The target is a stress responsive alpha/beta barrel protein from Actinomycetota, possibly one domain of it: MSITHIAMFRFRDGVTDDQIAKFEAELATMPERTGCLQAYRYGRDLGARDGNFDFGVVAELGSADEIDGYLDHPAHLELVRDHVLHIVAERKAVQFSTDALERHLRTGKTMEGRRA

The starting binder is a nanobody: QVQLQESGGGLEQPGGSLRLSCATSGVTLSKYYIGWYRQAPGKQRELVATFYGDVPPHYADFVEGRFTISRDNAKNTVYLQMNGLRPEDTAVYYCHAFNFDAPSADELDYWGQGTQVTVSS

Backbone model:
């Protein structure tokens, strides 16, 4: 059962674009260094709505058993130590089953003319 | 409730040693990044050393092998052994605990009150 992991960050006051760029550069290394991500994307909030957090990360794992292995992986711990500790004021996260949601959306898309 | 209490600071001569202690309560050491920061007058607070779980500790480059962070889980205490002290090590040293899984911003990280380390010139 694949799992979608979502994290959202609000940055501390005074965090610079350079700090965020360095954080993004290290995030880009996580797929290869952890070896457990089936899908991965991240980025800054667009600023379209008040009250949004500043940054999001979406990761897909092969099973719930991999959640701790990913979050506690040495490469991920270095990311937290080198960036999150310094730039993040608040973090929220959720993990949910991808298969149930994706199956529902996929089976409902035949009206788009989806070919086999 | 997380509480951090530093002790062990004081006046030392160059080349001397000090051991700082951080008594912790409300901290599950496997769930927190625990570390030491320092702040000299007129400077920004900077990382000295940190660890998480069983991962080998990380040290700032200026430590140059002179300091060692360690822990005693039975006493819920974290230490910083400081050897080869230099005048530029003069600062207030702070214990810091960071909870990556904090449920709110108010619970994300905690600081002790600080302990003064002074190395004579």
């Amino acid at each position: 059962m694949s799992i979608t992991h979502i994290a959202m960050f609000r940055f501390r006051d005074g965090v610079t674009d350079d700090q965020i760029a360095k954080f993004e550069a290290e995030l880009a290394t996580m797929p290869e260094r952890t070896g457990c991500l089936q899908a991965y994307r991240y980025g800054r909030d667009l600023g379209a709505r008040d009250g949004n957090f500043d940054f999001g990360v979406v990761a897909e794992l092969g099973s719930a058993d991999e959640i701790d292995g990913y979050l506690d992986h040495p490469a991920h711990l270095e990311l937290v130590r080198d960036h999150v500790l310094h730039i993040v004021a608040e973090r929220k996260a959720v993990q949910f089953s991808t298969d149930a949601l994706e199956r529902h959306l996929r089976t409902g898309k035949t009206m788009e003319g989806r070919r086999a | 409730q997380v509480q951090l209490q530093e002790s062990g600071g004081g006046l030392e001569q160059p080349g001397g040693s000090l051991r700082l202690s951080c008594a912790t309560s409300g901290v599950t050491l496997s769930k927190y990044y625990i570390g030491w920061y320092r702040q000299a007058p007129g400077k920004q607070r900077e990382l000295v050393a940190t660890f998480y779980g069983d991962v080998p500790p990380h040290y700032a480059d200026f430590v140059e092998g002179r300091f060692t962070i360690s822990r005693d889980n039975a006493k819920n205490t974290v230490y910083l052994q400081m050897n080869g002290l230099r005048p530029e090590d003069t600062a207030v040293y702070y214990c810091h605990a960071f909870n990556f899984d904090a449920p709110s911003a108010d619970e994300l990280d905690y600081w002790g009150q600080g302990t003064q380390v002074t190395v004579s010139s």

Residues are numbered sequentially along each chain, not by an antibody scheme. Every structure and outcome here comes from computation, and none has been checked by experiment.

The binder sits against a helical stretch of the target and the strand that follows. Its Y33 in CDR1 and several CDR2 residues lie along target L77, V80, R81 and L85. In CDR3, F98 and F100 cover target V84 and its neighbours, while D101 and D109 form salt bridges with target R91 and R12, respectively. This is the first working design, and each round starts from the working design and is judged against it.

What follows from two CDR3 replacements, F to Y at position 100 and L to I at position 108?

Prediction: The pair is expected to enhance affinity, and both enter the working design. Y100 keeps the old ring's packing on target H76, V80, V84 and R91 and its backbone hydrogen bond to R91, adding a further hydrogen bond to that arginine. I108 extends the contact with target A89 to V88 and E90. Either could account for the gain.

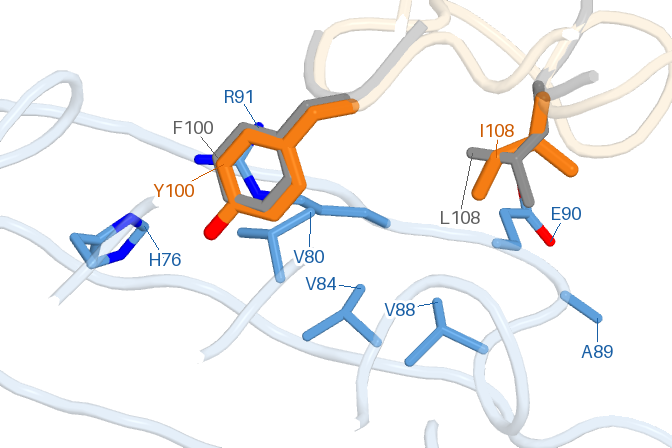
F to Y at 100 and L to I at 108 near target V80, A89 and R91, with old side chains gray, new ones orange and target residues blue. Only one of the repeated predictions is pictured each time, with dashes for its possible hydrogen bonds; the discussion ignores those that don't recur across predictions.

How does the binder fare with H to Q at position 58 in CDR2 and Y to T at position 100?

Prediction: It ranks far lower. Q58 meets target R81 as histidine did, but T100 retains only the backbone hydrogen bond to target R91, and binder F98 slips off target V80. The lost ring packing is the likelier cause.

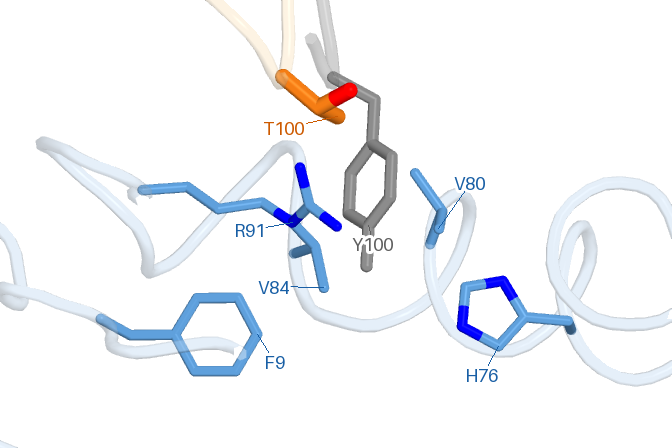
Y to T at 100, with target H76, V80, V84 and R91.

What about F to L at position 98 in CDR3, on its own?

Prediction: The predicted effect is strongly negative. F98 rests on target V80, V84 and L85, whereas the leucine variant cannot be placed reliably on the target. Being hydrophobic seems insufficient here without the broad, flat ring.

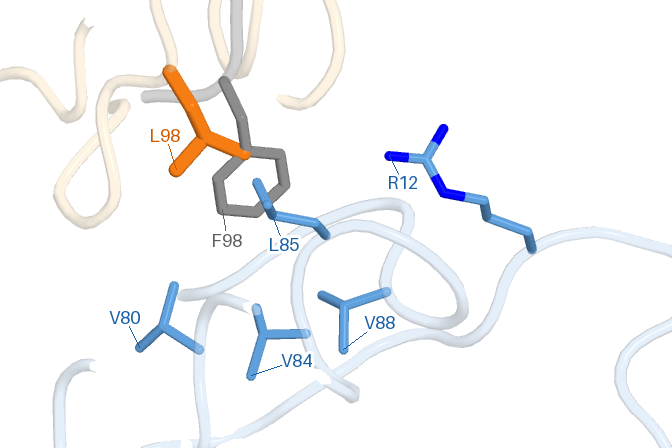
F to L at 98, with target V80, V84 and L85.

Does A to T at position 102 in CDR3 make a difference?

Prediction: It is expected to reduce affinity sharply. Both residues only graze target R91, although binder F98 loses target V80. Direct contacts explain little, and the branched threonine may disturb the loop's shape.

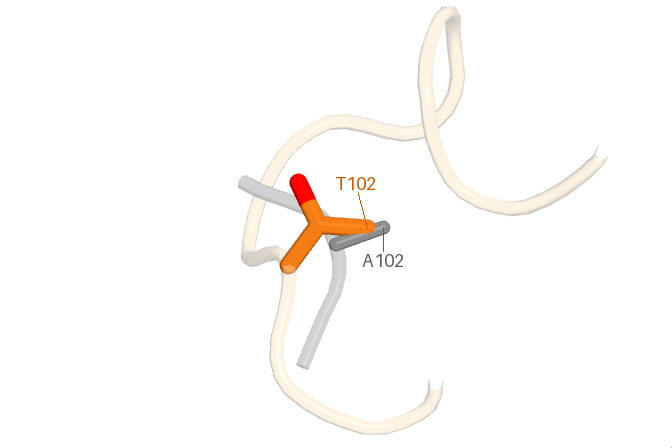
A to T at 102, with no target residue close enough to draw.

What happens in CDR3 with F to Y at position 98 and A to D at position 105?

Prediction: This variant ranks much lower. Y98 keeps target L85 but loses V80 and V84, perhaps because its hydroxyl suits that nonpolar patch poorly. D105 touches target E90 as alanine did, but brings like charges together. Both may contribute.

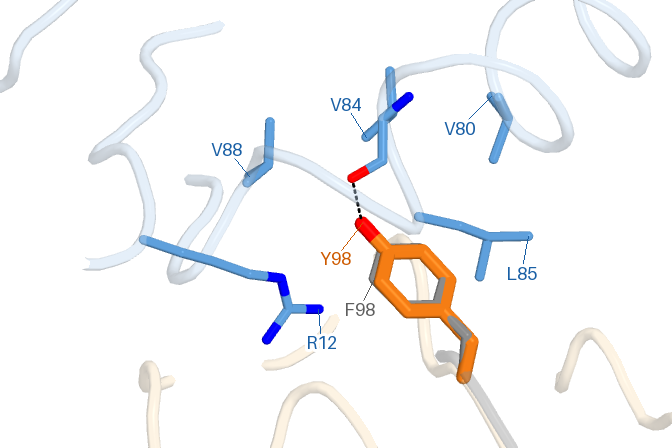
F to Y at 98, with target V80, V84 and L85.

How do F to H at position 98 and Y to K at position 100 compare?

Prediction: A large drop in affinity is expected. No dependable binding arrangement emerges, so the new contacts are unknown. Making both positions more polar plausibly removes the hydrophobic cover over target V80 and V84.

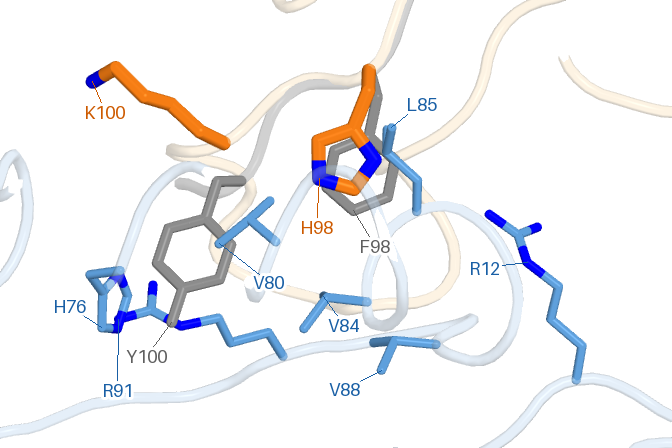
F to H at 98 and Y to K at 100, laid onto the earlier design's pose near target V80, V84 and R91.

What comes of Y to T at position 52 in CDR2 with D to N at position 101 in CDR3?

Prediction: The ranking is about level, and the working design stays as it is. T52 still touches target L77, and N101 exchanges the salt bridge to target R91 for a hydrogen bond. Binder Y33 gains target R81 and binder V55 gains target P74 and E78, while binder Y37 loses target H86. Gains and losses may cancel.

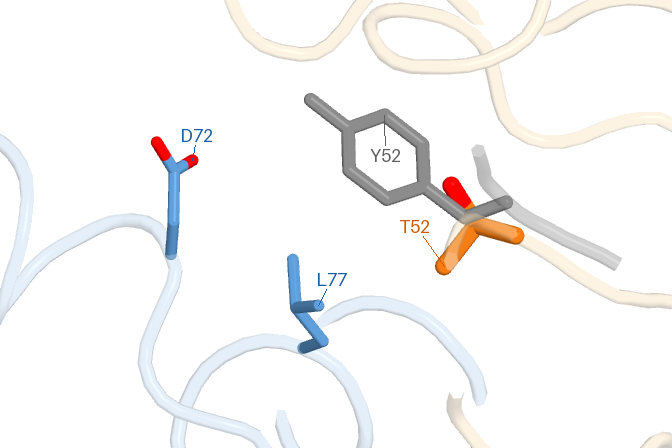
Y to T at 52, with target D72 and L77.

How does D to W at position 109 in CDR3 perform?

Prediction: The predicted effect is large and negative. Tryptophan reaches target L85 but gives up the salt bridge to target R12. Binder Y37 and I108 also lose target H86 and V88, respectively. The added bulk apparently cannot make up for the charge pair.

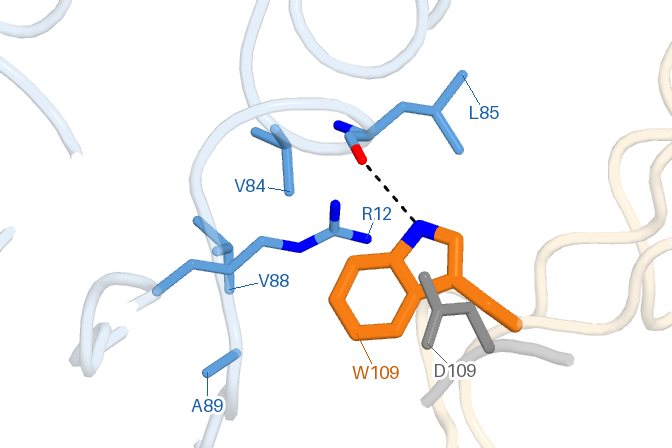
D to W at 109, with target R12, L85 and V88.

What does V to I at position 55 in CDR2 do?

Prediction: It ranks higher and joins the working design. Valine only brushes target L77, while isoleucine, one carbon larger, lies against P74, L77 and E78, probably filling spare room along the helix. Binder Y33 gains a hydrogen bond to the target L77 backbone and packing on R81. Binder L47 meets target H86, though binder T50 eases off target R81.

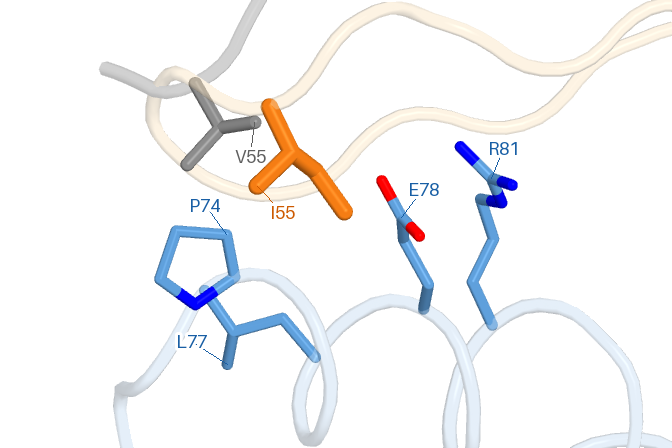
V to I at 55, with target P74, L77, E78 and R81.

What results from Y to F at position 33 in CDR1 and Y to K at position 100?

Prediction: Together they are expected to reduce affinity. F33 keeps its packing but lacks the hydroxyl to bond with the target L77 backbone. K100 forms a salt bridge with target D72 and touches L77 and V80, but leaves H76, V84 and R91. Binder I55 also loses target P74 and E78. The new charge pair seems too little compensation.

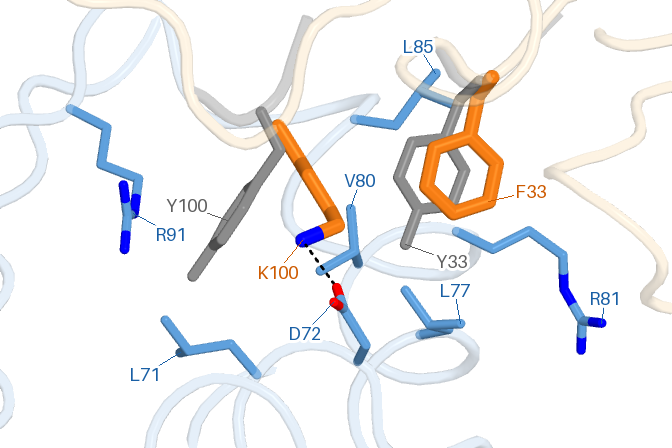
Y to F at 33 and Y to K at 100, with target D72, L77, V80 and R91.

And Y to K at position 33 with I to M at position 108?

Prediction: The design ranks far lower. M108 preserves the contacts with target V88, A89 and E90. K33 keeps target R81 and L85 but loses V80 and L77, hydrogen bond included. That loss, with a positive charge now beside an arginine, makes the lysine the likelier cause.

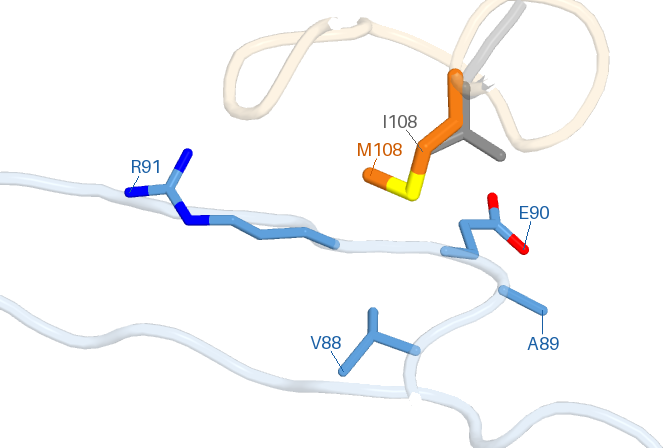
I to M at 108, with target V88, A89 and E90.

Where do H to Y at position 96 and F to L at position 98, both in CDR3, leave the binder?

Prediction: Affinity is expected to fall steeply. H96 has only marginal contact with target L85, and the variant finds no trustworthy placement. Leucine at 98 did the same alone, so little can be learned about Y96.

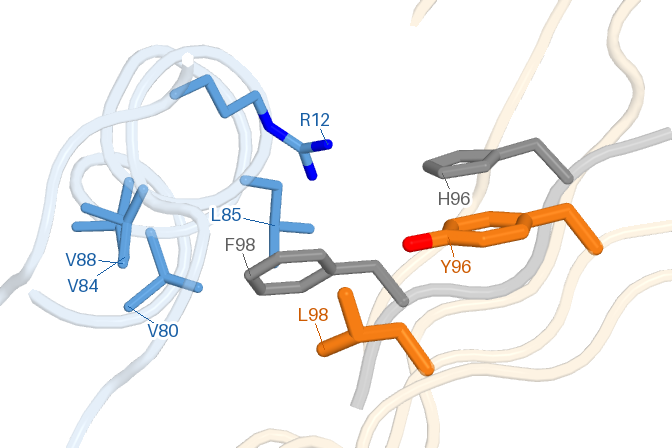
H to Y at 96 and F to L at 98, with target V80, V84 and L85.

What is the effect of P to A at position 57 in CDR2 and Y to G at position 100?

Prediction: The predicted effect is heavily negative. Position 57 gives up only a faint touch on target R81. G100 keeps the backbone hydrogen bond to target R91 but has no side chain to cover H76, V80 and V84. Both replacements may also loosen their loops.

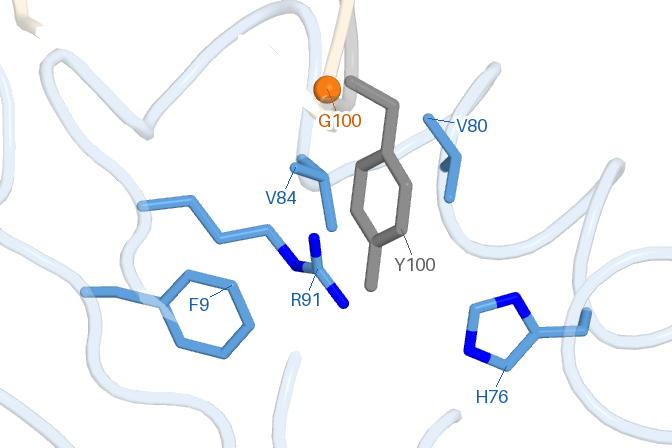
Y to G at 100, with target H76, V80, V84 and R91.

What happens with T to V at position 50 in CDR2 and A to P at position 105 in CDR3?

Prediction: The predicted effect is positive, and the working design takes both. V50 settles against target R81, which threonine scarcely reaches. P105 keeps the contact with target E90 and may stiffen the loop. Binder F98 loses target V80 and binder I108 loses target E90, so more contact overall is not the evident explanation, and neither replacement can be credited alone.

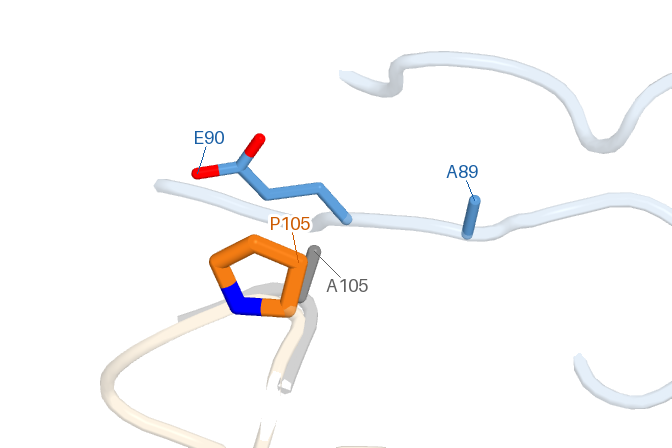
A to P at 105, with target A89 and E90.

How does the binder respond to I to D at position 55 and Y to W at position 100?

Prediction: It ranks much lower, and its position on the target is uncertain. Aspartate would put a negative charge where isoleucine lies against target L77 and the acidic E78, while tryptophan may crowd the tyrosine's site.

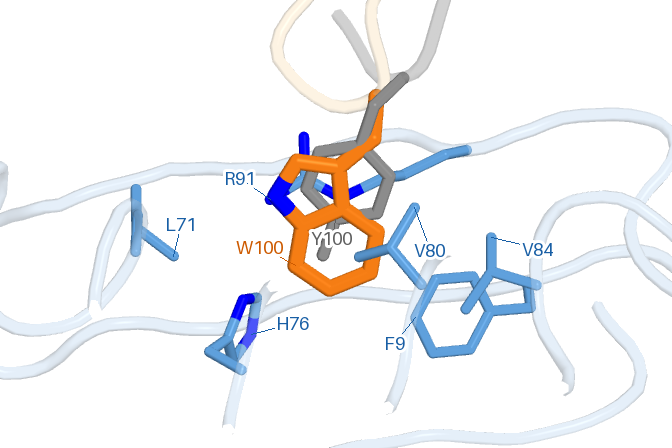
Y to W at 100, with target F9, H76, V80 and R91.

What if Y to W at position 100 comes with P to D at position 56 in CDR2?

Prediction: This is expected to reduce affinity greatly. D56 retains the backbone hydrogen bond to target R81, but binder I55 loses target P74. W100 keeps the tyrosine's packing and adds target F9, yet forms no hydrogen bonds to R91. Those missing bonds, or the loss of proline's rigidity, may outweigh the extra surface.

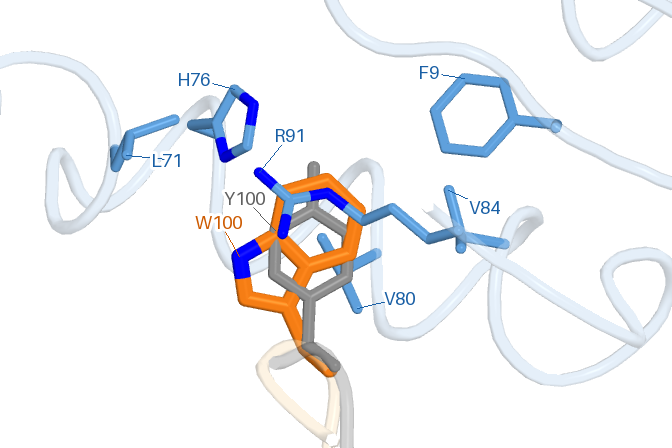
Y to W at 100, with target F9, V80, V84 and R91.

What do S to Y at position 104 and P to I at position 105 bring to CDR3?

Prediction: The variant ranks far lower. Y104, like serine, hardly reaches target K92, I105 touches target E90 as proline did, and binder I108 regains E90. The contacts do not explain the decline, which may reflect loop shape.

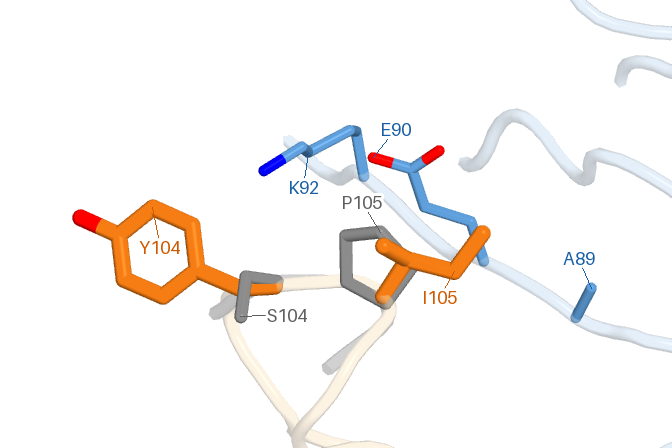
S to Y at 104 and P to I at 105, with target A89, E90 and K92.

The best design carries V50, I55, Y100, P105 and I108. It ranks far higher than the start, with a confidently modelled interface: QVQLQESGGGLEQPGGSLRLSCATSGVTLSKYYIGWYRQAPGKQRELVAVFYGDIPPHYADFVEGRFTISRDNAKNTVYLQMNGLRPEDTAVYYCHAFNYDAPSPDEIDYWGQGTQVTVSS

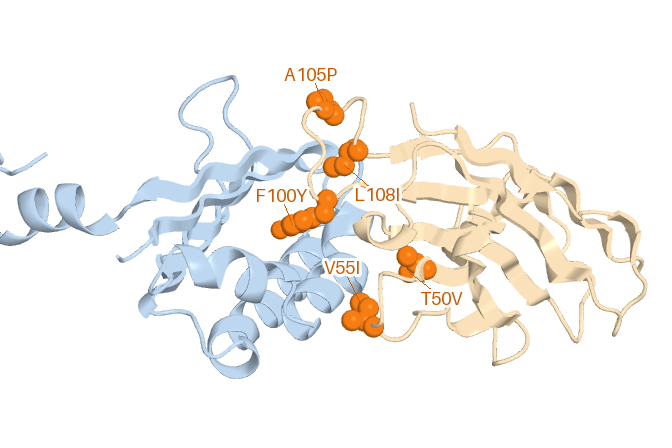
The final complex, with the target pale blue, the binder pale orange and side chains that differ from the start as orange spheres.

Against this target, the predictions favor aromatic cover for the helical surface: phenylalanine at binder position 98 over target V84 and L85, and tyrosines at 33 and 100 that both pack and hydrogen bond, to target L77 and R91 respectively. They favor isoleucine at 55 along target P74, L77 and E78. Valine at 50, proline at 105 and isoleucine at 108 also look suitable, though each arrived with another replacement. Aspartate at 109 is worth keeping opposite target R12, while positions 52 and 101 appear more tolerant.

The predictions argue against leucine at 98, threonine at 102 and tryptophan at 109. Less directly, they discourage shrinking or enlarging the ring at 100, putting polar or charged groups on the hydrophobic patch, placing acids beside target E78 or E90, and adding bulk at binder positions 104 and 105.